The starting design is an 89-residue minibinder that rests against a discoidin domain-containing protein from Actinomycetes, mainly through its first helix.

Target sequence: MAVGAARPGRGVRDHEHATPTTDLARGRPTATSSHTQGYVGGHVVDGDAHSYWESVGGAFPQWVQVDLGTATSIGRLVLGLPPSAAWTTRTQTLAVQASTDGTTWRTIVAPAGRVFDPATGNQVGVTFATTTTRYVRIQVTGNTGWPAGQLSRLEVYAA

Starting design: QKELKEILEEMMEKVEEMIQILRNIIFQIKKKIKENDDDDDDDDDDDDDDDNARNRAQLKVLKKMLAIAKRILKILFVLKQIIKEELEQ

In silico complex, binder last:
């Protein structure tokens, strides 16, 4: 008996697709420019909002990157710090870079100050023009709260 | 109270908060030390020797406080690691 799935009705906004909700970076391999103590790059993709990557202190630029495994069309990131009030408001100056081979990089979002505020969950959304890339890198050049690059979440979403 | 695991998880949360609070304090102490080194208000060297002595004494206290705060932070990281290892059993 073919009790086929009921046909979902088409939405009135057929030319717009639903916001992608699958984090393409979750559990993917990472690399960093540096890290201090146990604050390794894998913490940005482990699904634990309280674990974080931290670069060596006092030296910029610093970066963390994820290997999506294959060239993938992306358009949005979510970046986070631990959502605790002890992680007080800070601005990190950061850029988004993309690479298809892991060695040649281009900037797809220019360096800009991004405010991480625990009152709104210490997360920042970044949108950009559809980009096909395998690697995504966050390059940090400043931090008003601590002299290092810091990130607990690097989530990557399809365009 | 309940299980050891719940106690350890609560301890971990508090230790992580203490680490960040202490790091905020360390950052502020470092800023005050840097401000004392970059102070341009001292445009003559003989007007007020008591103010200069007070500034040097304050800088010495700030540096000692920084050293102590860093040692406490190292202890907190050790505690965090011990709790983490116990939770992973």
């Amino acid at each position: 008996m073919a009790v086929g799935a009921a046909r979902p009705g088409r939405g009135v906004r057929d030319h717009e697709h639903a916001t992608p909700t699958t984090d393409l970076a979750r559990g993917r391999p990472t690399a960093t420019s540096s890290h201090t103590q146990g604050y390794v790059g894998g913490h940005v993709v482990d699904g634990d909002a309280h674990s974080y990557w931290e670069s060596v202190g006092g030296a910029f630029p610093q970066w963390v990157q994820v290997d999506l495994g294959t060239a993938t069309s992306i358009g949005r990131l979510v970046l986070g710090l631990p959502p605790s009030a002890a992680w007080t408001t800070r601005t990190q100056t950061l850029a988004v870079q993309a690479s298809t081979d892991g060695t040649t990089w281009r900037t797809i979002v220019a360096p800009a100050g991004r405010v991480f505020d625990p009152a709104t969950g210490n997360q920042v959304g970044v949108t950009f023009a559809t980009t096909t890339t395998r690697y995504v890198r966050i390059q940090v050049t400043g931090n008003t709260g601590w002299p290092a690059g810091q990130l607990s979440r690097l989530e990557v979403y399809a365009a | 109270q309940k299980e050891l695991k719940e106690i350890l998880e609560e301890m971990m949360e508090k230790v992580e908060e203490m680490i960040q609070i202490l790091r905020n304090i360390i950052f502020q102490i470092k800023k005050k030390i840097k401000e004392n080194d970059d102070d341009d208000d001292d445009d003559d060297d003989d007007d007020d020797d008591d103010d200069n002595a007070r500034n040097r004494a304050q800088l010495k206290v700030l540096k000692k406080m920084l050293a102590i705060a860093k040692r406490i932070l190292k202890i907190l990281f050790v505690l965090k690691q011990i709790i983490k290892e116990e939770l992973e059993q």

Along helix 1, binder Glu17, Gln20 and Asn24 gather around target Ala86, Arg23 pairs with target Glu54, and Ile26 and Phe27 lie against the target loop carrying Trp146. From helix 2, Phe77 reaches target Gln37 and Tyr39. All structures and binding effects described here are computed, and none has been tested experimentally.

## Variant 1

Binder Glu17, which rests on target Ala86, is shortened by Glu17→Asp. The mutant's predicted binding is enhanced. Asp17 keeps that contact and hydrogen-bonds to target Ser84, probably because the shorter side chain places its carboxylate better. Ile21 also meets target Ala86 and Lys80 bonds to target Tyr39, while Ile26 leaves target Trp146. This becomes the running best.

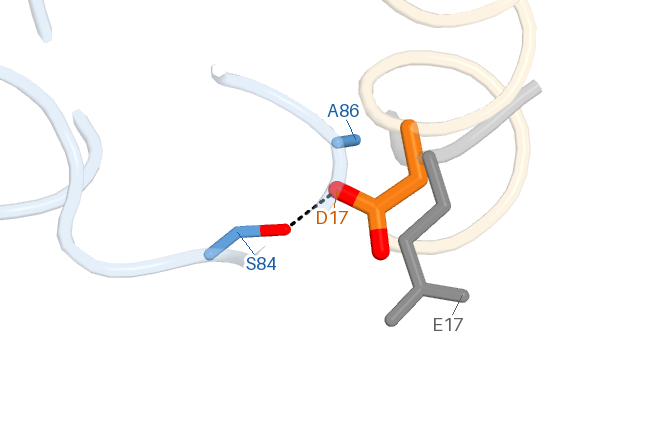
Glu17→Asp beside target Ser84 and Ala86, with the old side chain gray, the new one orange and target residues blue. Throughout, dashed lines are the polar contacts of just the one model drawn; the text goes by what most predictions agree on, which may be fewer bonds.

## Variant 2

Glu16→Phe, Arg23→Asp and Lys80→Leu come together. Glu16 grazes target Tyr39 and Tyr52, Arg23 forms a salt bridge with target Glu54 and lies on Trp146, and Lys80 bonds to target Tyr39. The substitutions yield a binder expected to grip far less firmly than the running best. No reliable pose emerges. Repulsion between Asp23 and target Glu54 is plausible, though not isolated.

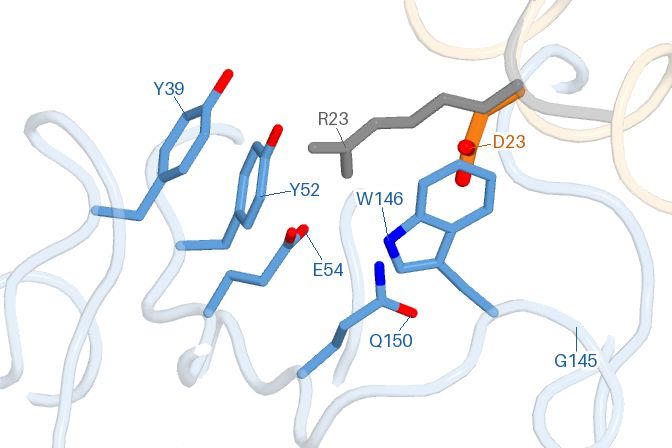
Arg23→Asp overlaid on the earlier pose, near target Tyr39, Tyr52, Glu54 and Trp146.

## Variant 3

Asp17→Glu and Phe27→Pro replace the partner of target Ser84 and the ring against target Thr144 and Gly145. This form is predicted to perform worse than the running best. Glu17 touches only target Ala86, and Pro27 merely brushes target Trp146. Both may contribute, since one undoes the earlier gain and the other trades a broad ring for a residue that strains helices.

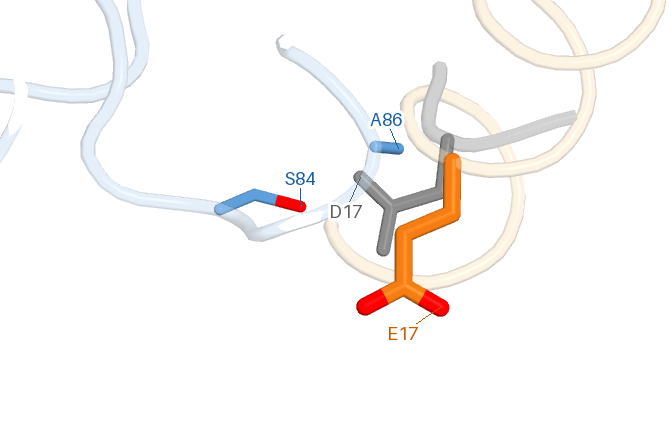
Asp17→Glu beside target Ser84 and Ala86.

## Variant 4

This variant combines Gln20→Tyr, Arg23→Lys and Phe27→Tyr. Gln20 hydrogen-bonds to target Tyr52 and rests on Ala86 and Trp87, Arg23 pairs with target Glu54, and Phe27 covers target Thr144 and Gly145. In the models, the combination appears neutral. Tyr20 keeps the packing but bonds to target Arg90, Lys23 retains the salt bridge, and Tyr27 lies on target Trp146 and Pro147. Comparable contacts seem to replace the old ones, and the running best stays.

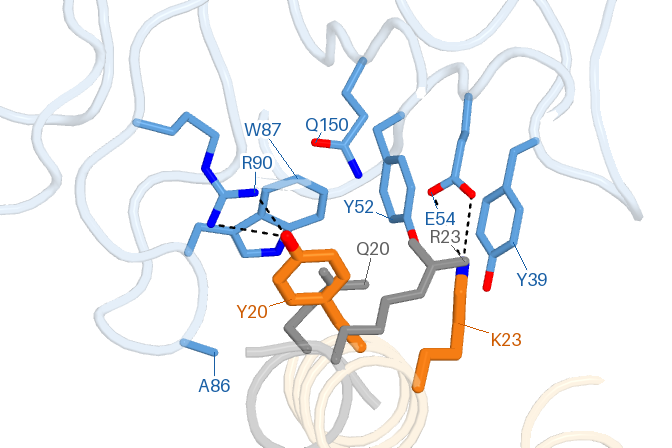
Gln20→Tyr and Arg23→Lys among target Tyr52, Glu54, Ala86, Trp87 and Arg90.

## Variant 5

Asp17→Val puts a nonpolar branch where aspartate meets target Ser84 and Ala86. Modelled binding is diminished. Val17 hardly reaches either residue, and binder Ile21 loses its contact with target Ala86. Valine's side chain cannot hydrogen-bond to serine, which likely explains the drop.

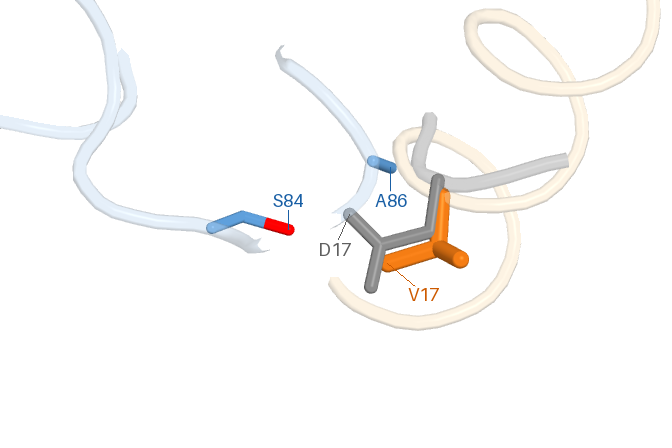
Asp17→Val beside target Ser84 and Ala86.

## Variant 6

Glu16→Thr, Asp17→Met and Ile21→Tyr alter a residue skimming target Tyr39 and Tyr52, the partner of target Ser84, and a contact with target Ala86. They yield a binder predicted to hold much less firmly than the running best. Its placement is uncertain. Losing Asp17 may matter, but the three effects cannot be separated.

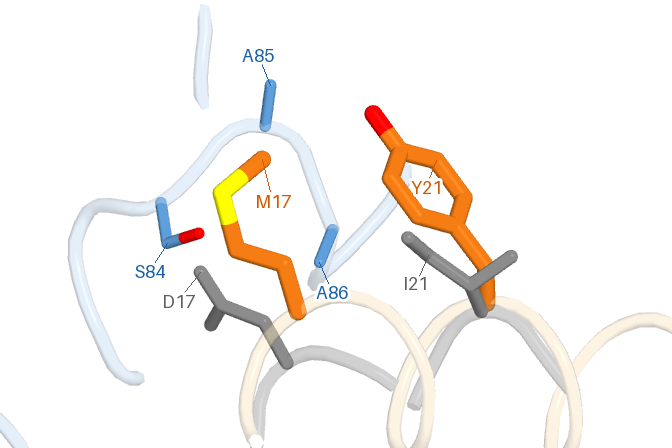
Asp17→Met and Ile21→Tyr near target Ser84, Ala85 and Ala86.

## Variant 7

The substitutions are Glu13→Asp, Gln20→Ile and Arg23→Lys. Glu13 has no stable partner, Gln20 touches target Tyr52, Ala86 and Trp87, and Arg23 engages target Glu54 and Trp146. Against the target, this form is computed to perform far better than the running best, and all three are carried forward.

Asp13 remains unengaged. Ile20 sits on target Ala86 and Trp87 without the Tyr52 bond, and Lys23 keeps arginine's contacts. Glu16 gains a hydrogen bond to target Tyr39, and Ile26 returns to target Trp146. The helix may seat better overall, but no single substitution can take the credit.

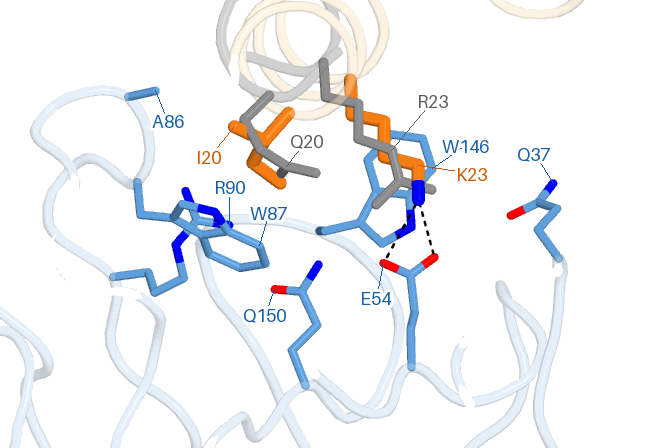
Arg23→Lys and Gln20→Ile among target Glu54, Ala86, Trp87 and Trp146.

## Variant 8

Asp17→Ala, Ile19→Met and Phe27→His are made together. Asp17 bonds to target Ser84, Ile19 grazes target Tyr39, and Phe27 spans the target loop from Thr144 to Pro147. By prediction, the set appears to compromise binding severely. There is no dependable pose to inspect, but removing a hydrogen bond while making the ring smaller and more polar could loosen both ends of the contact.

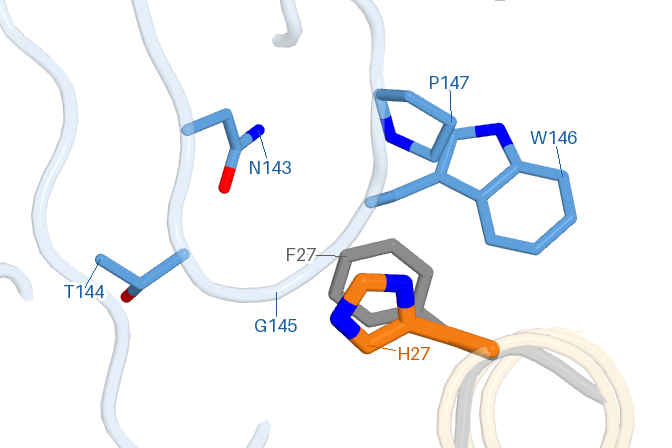
Phe27→His overlaid on the earlier pose, beside target Asn143 through Pro147.

## Variant 9

Ile19→Val, Ile20→Val and Lys23→Ile change a light contact with target Tyr39, the packing against target Ala86 and Trp87, and the salt bridge to target Glu54. The mutant's expected binding is greatly diminished. The models settle on no clear arrangement. Loss of the positive charge is a reasonable suspect, though the smaller valines may contribute.

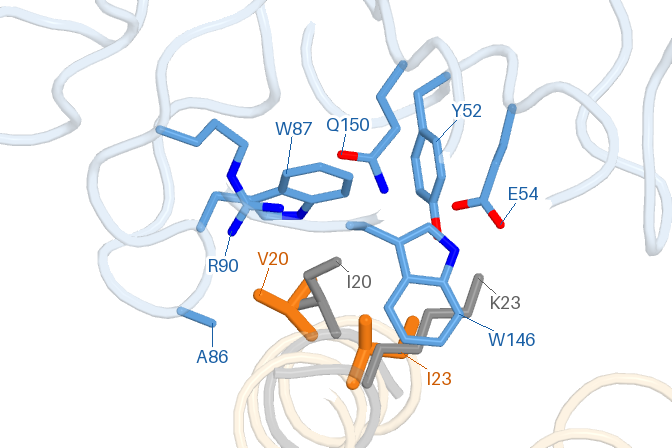
Lys23→Ile and Ile20→Val overlaid on the earlier pose, near target Glu54, Ala86, Trp87 and Trp146.

## Variant 10

Ile21→Glu introduces charge at a position touching target Ala86. It yields a binder predicted to grip about as firmly as the running best. Glu21 makes the same contact, suggesting that its carbon stem is enough. Ile21 is retained.

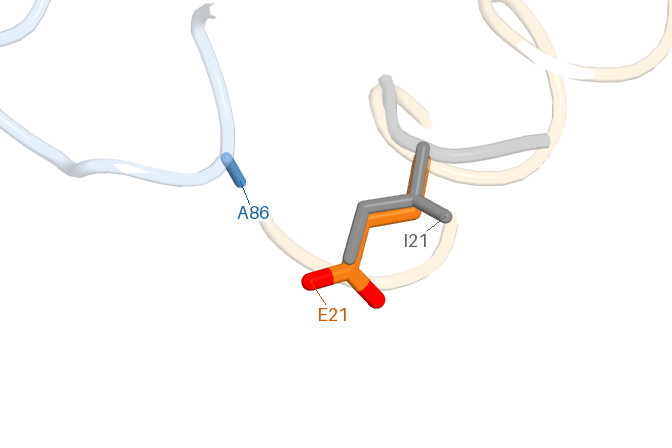
Ile21→Glu beside target Ala86.

## Variant 11

Lys23→Arg and Phe77→Leu replace the partner of target Glu54 and Trp146 and the ring on target Gln37 and Tyr39. This form is modelled to perform far worse than the running best. Arg23 keeps lysine's contacts, but Leu77 finds no lasting partner and Ile26 leaves target Trp146. Helix 2 may lose its foothold, and the bulkier arginine may also unsettle helix 1.

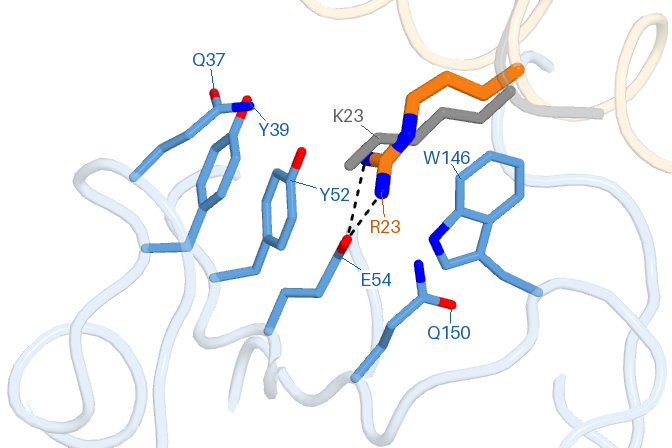
Lys23→Arg among target Tyr39, Tyr52, Glu54 and Trp146.

## Variant 12

Lys80→Ile removes the amine that hydrogen-bonds to target Tyr39. In the calculations, it appears neutral. Ile80 makes no consistent contact, so that bond probably adds little, as is common for bonds exposed to water. Lys80 stays.

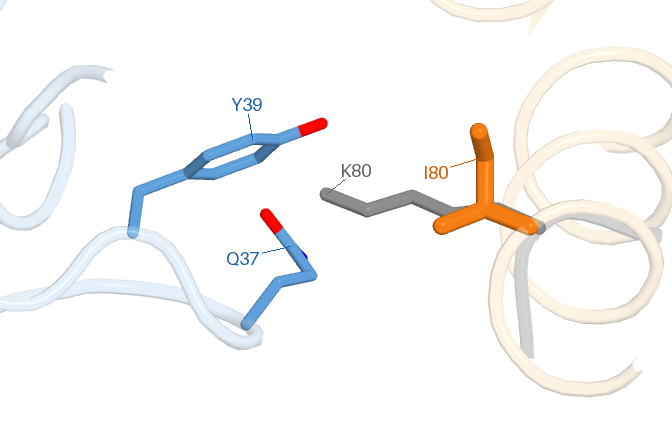
Lys80→Ile near target Gln37 and Tyr39.

## Variant 13

Ile20→Glu places an acid where isoleucine lies on target Ala86 and Trp87. Predicted binding is preserved. Glu20 keeps both contacts and adds a salt bridge to target Arg90, which may offset the cost of partly burying a charge. The running best keeps Ile20.

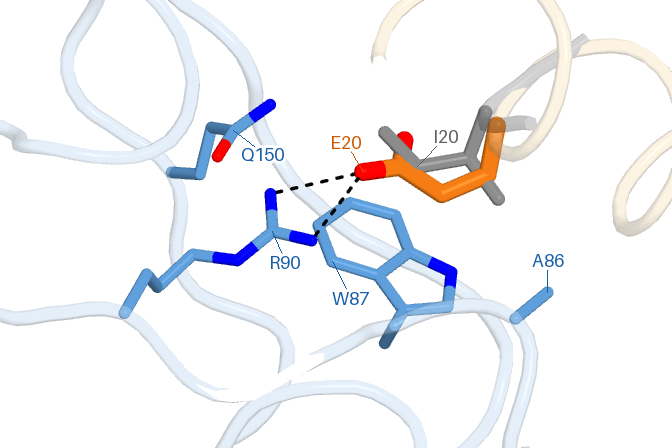
Ile20→Glu near target Ala86, Trp87 and Arg90, with the old binder overlaid on the new pose.

## Variant 14

Glu16→His and Ile20→Val alter the residues that bond to target Tyr39 and rest on target Ala86 and Trp87, respectively. The pair yields a binder expected to grip less firmly than the running best. His16 bonds to and leans on target His50, Val20 keeps its partners, and the binder shifts. Lys23 gains target Tyr39 and Tyr52, but Ile26, Phe27 and Phe77 lose target Trp146, Gly145 and Gln37, respectively. The lost packing seems to outweigh the gains.

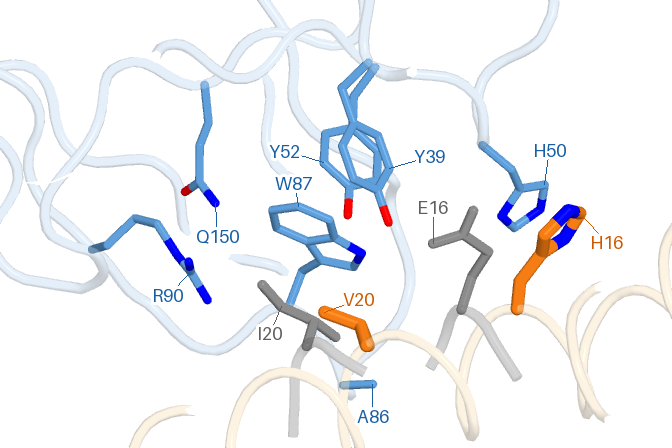
Ile20→Val and Glu16→His among target Tyr39, His50, Ala86 and Trp87.

## Variant 15

Lys30→Met changes a residue with no regular partner, and Phe77→Glu replaces the ring against target Gln37 and Tyr39. In the models, the pair appears to boost binding, and both are kept. Met30 just brushes target Pro147, while Glu77 preserves the ring's contacts and hydrogen-bonds to target Tyr39. Glu16 gives up its own bond to that tyrosine, and Lys23 gains one to target Tyr52. Packing combined with hydrogen bonding at position 77 could explain the gain, but neither substitution is tested alone.

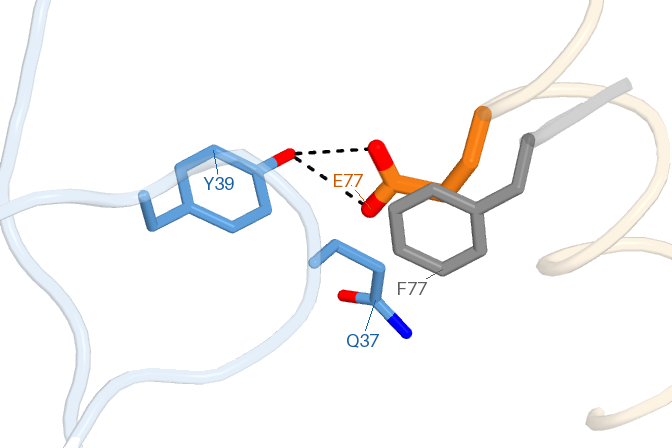
Phe77→Glu beside target Gln37 and Tyr39.

## The final design

Variant 15 is the overall best, with a confidently modelled interface and predicted binding far better than at the start. It carries Glu13→Asp, Glu17→Asp, Gln20→Ile, Arg23→Lys, Lys30→Met and Phe77→Glu.

Final sequence: QKELKEILEEMMDKVEDMIIILKNIIFQIMKKIKENDDDDDDDDDDDDDDDNARNRAQLKVLKKMLAIAKRILKILEVLKQIIKEELEQ

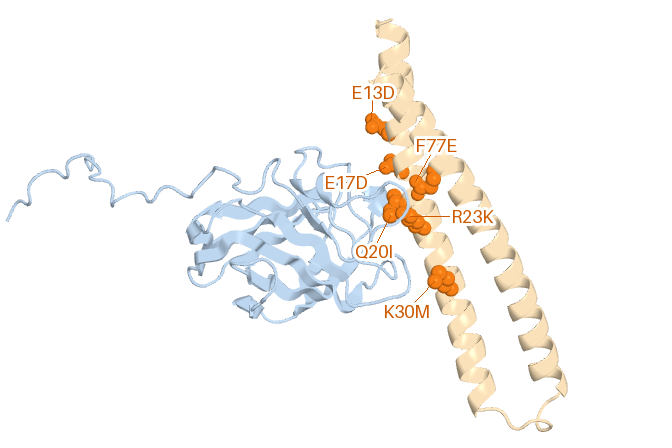
The final complex, with the target pale blue, the binder pale orange and side chains that differ from the start as orange spheres.

## What this target wants

The predictions favor a helix running from target Ser84 and Ala86 to the Trp146 loop. The clearest preference is for aspartate at binder position 17, which bonds to target Ser84 where glutamate and valine do not. Position 20 suits isoleucine or glutamate, both able to cover target Ala86 and Trp87. The best designs place Lys23 against target Glu54 and Ile26 and Phe27 on the target's Trp146 loop. In the final model, Asn24 also bonds to target Arg90 and the backbone of Ala86. On helix 2, position 77 is favored when it reaches target Gln37 and Tyr39, as glutamate and phenylalanine do.

Glutamate at 21 and isoleucine at 80 are tolerated. The predictions argue against replacing Asp17. On evidence from combined substitutions only, they also disfavor valine at 20, losing the positive charge at 23, proline or histidine at 27, and leucine at 77.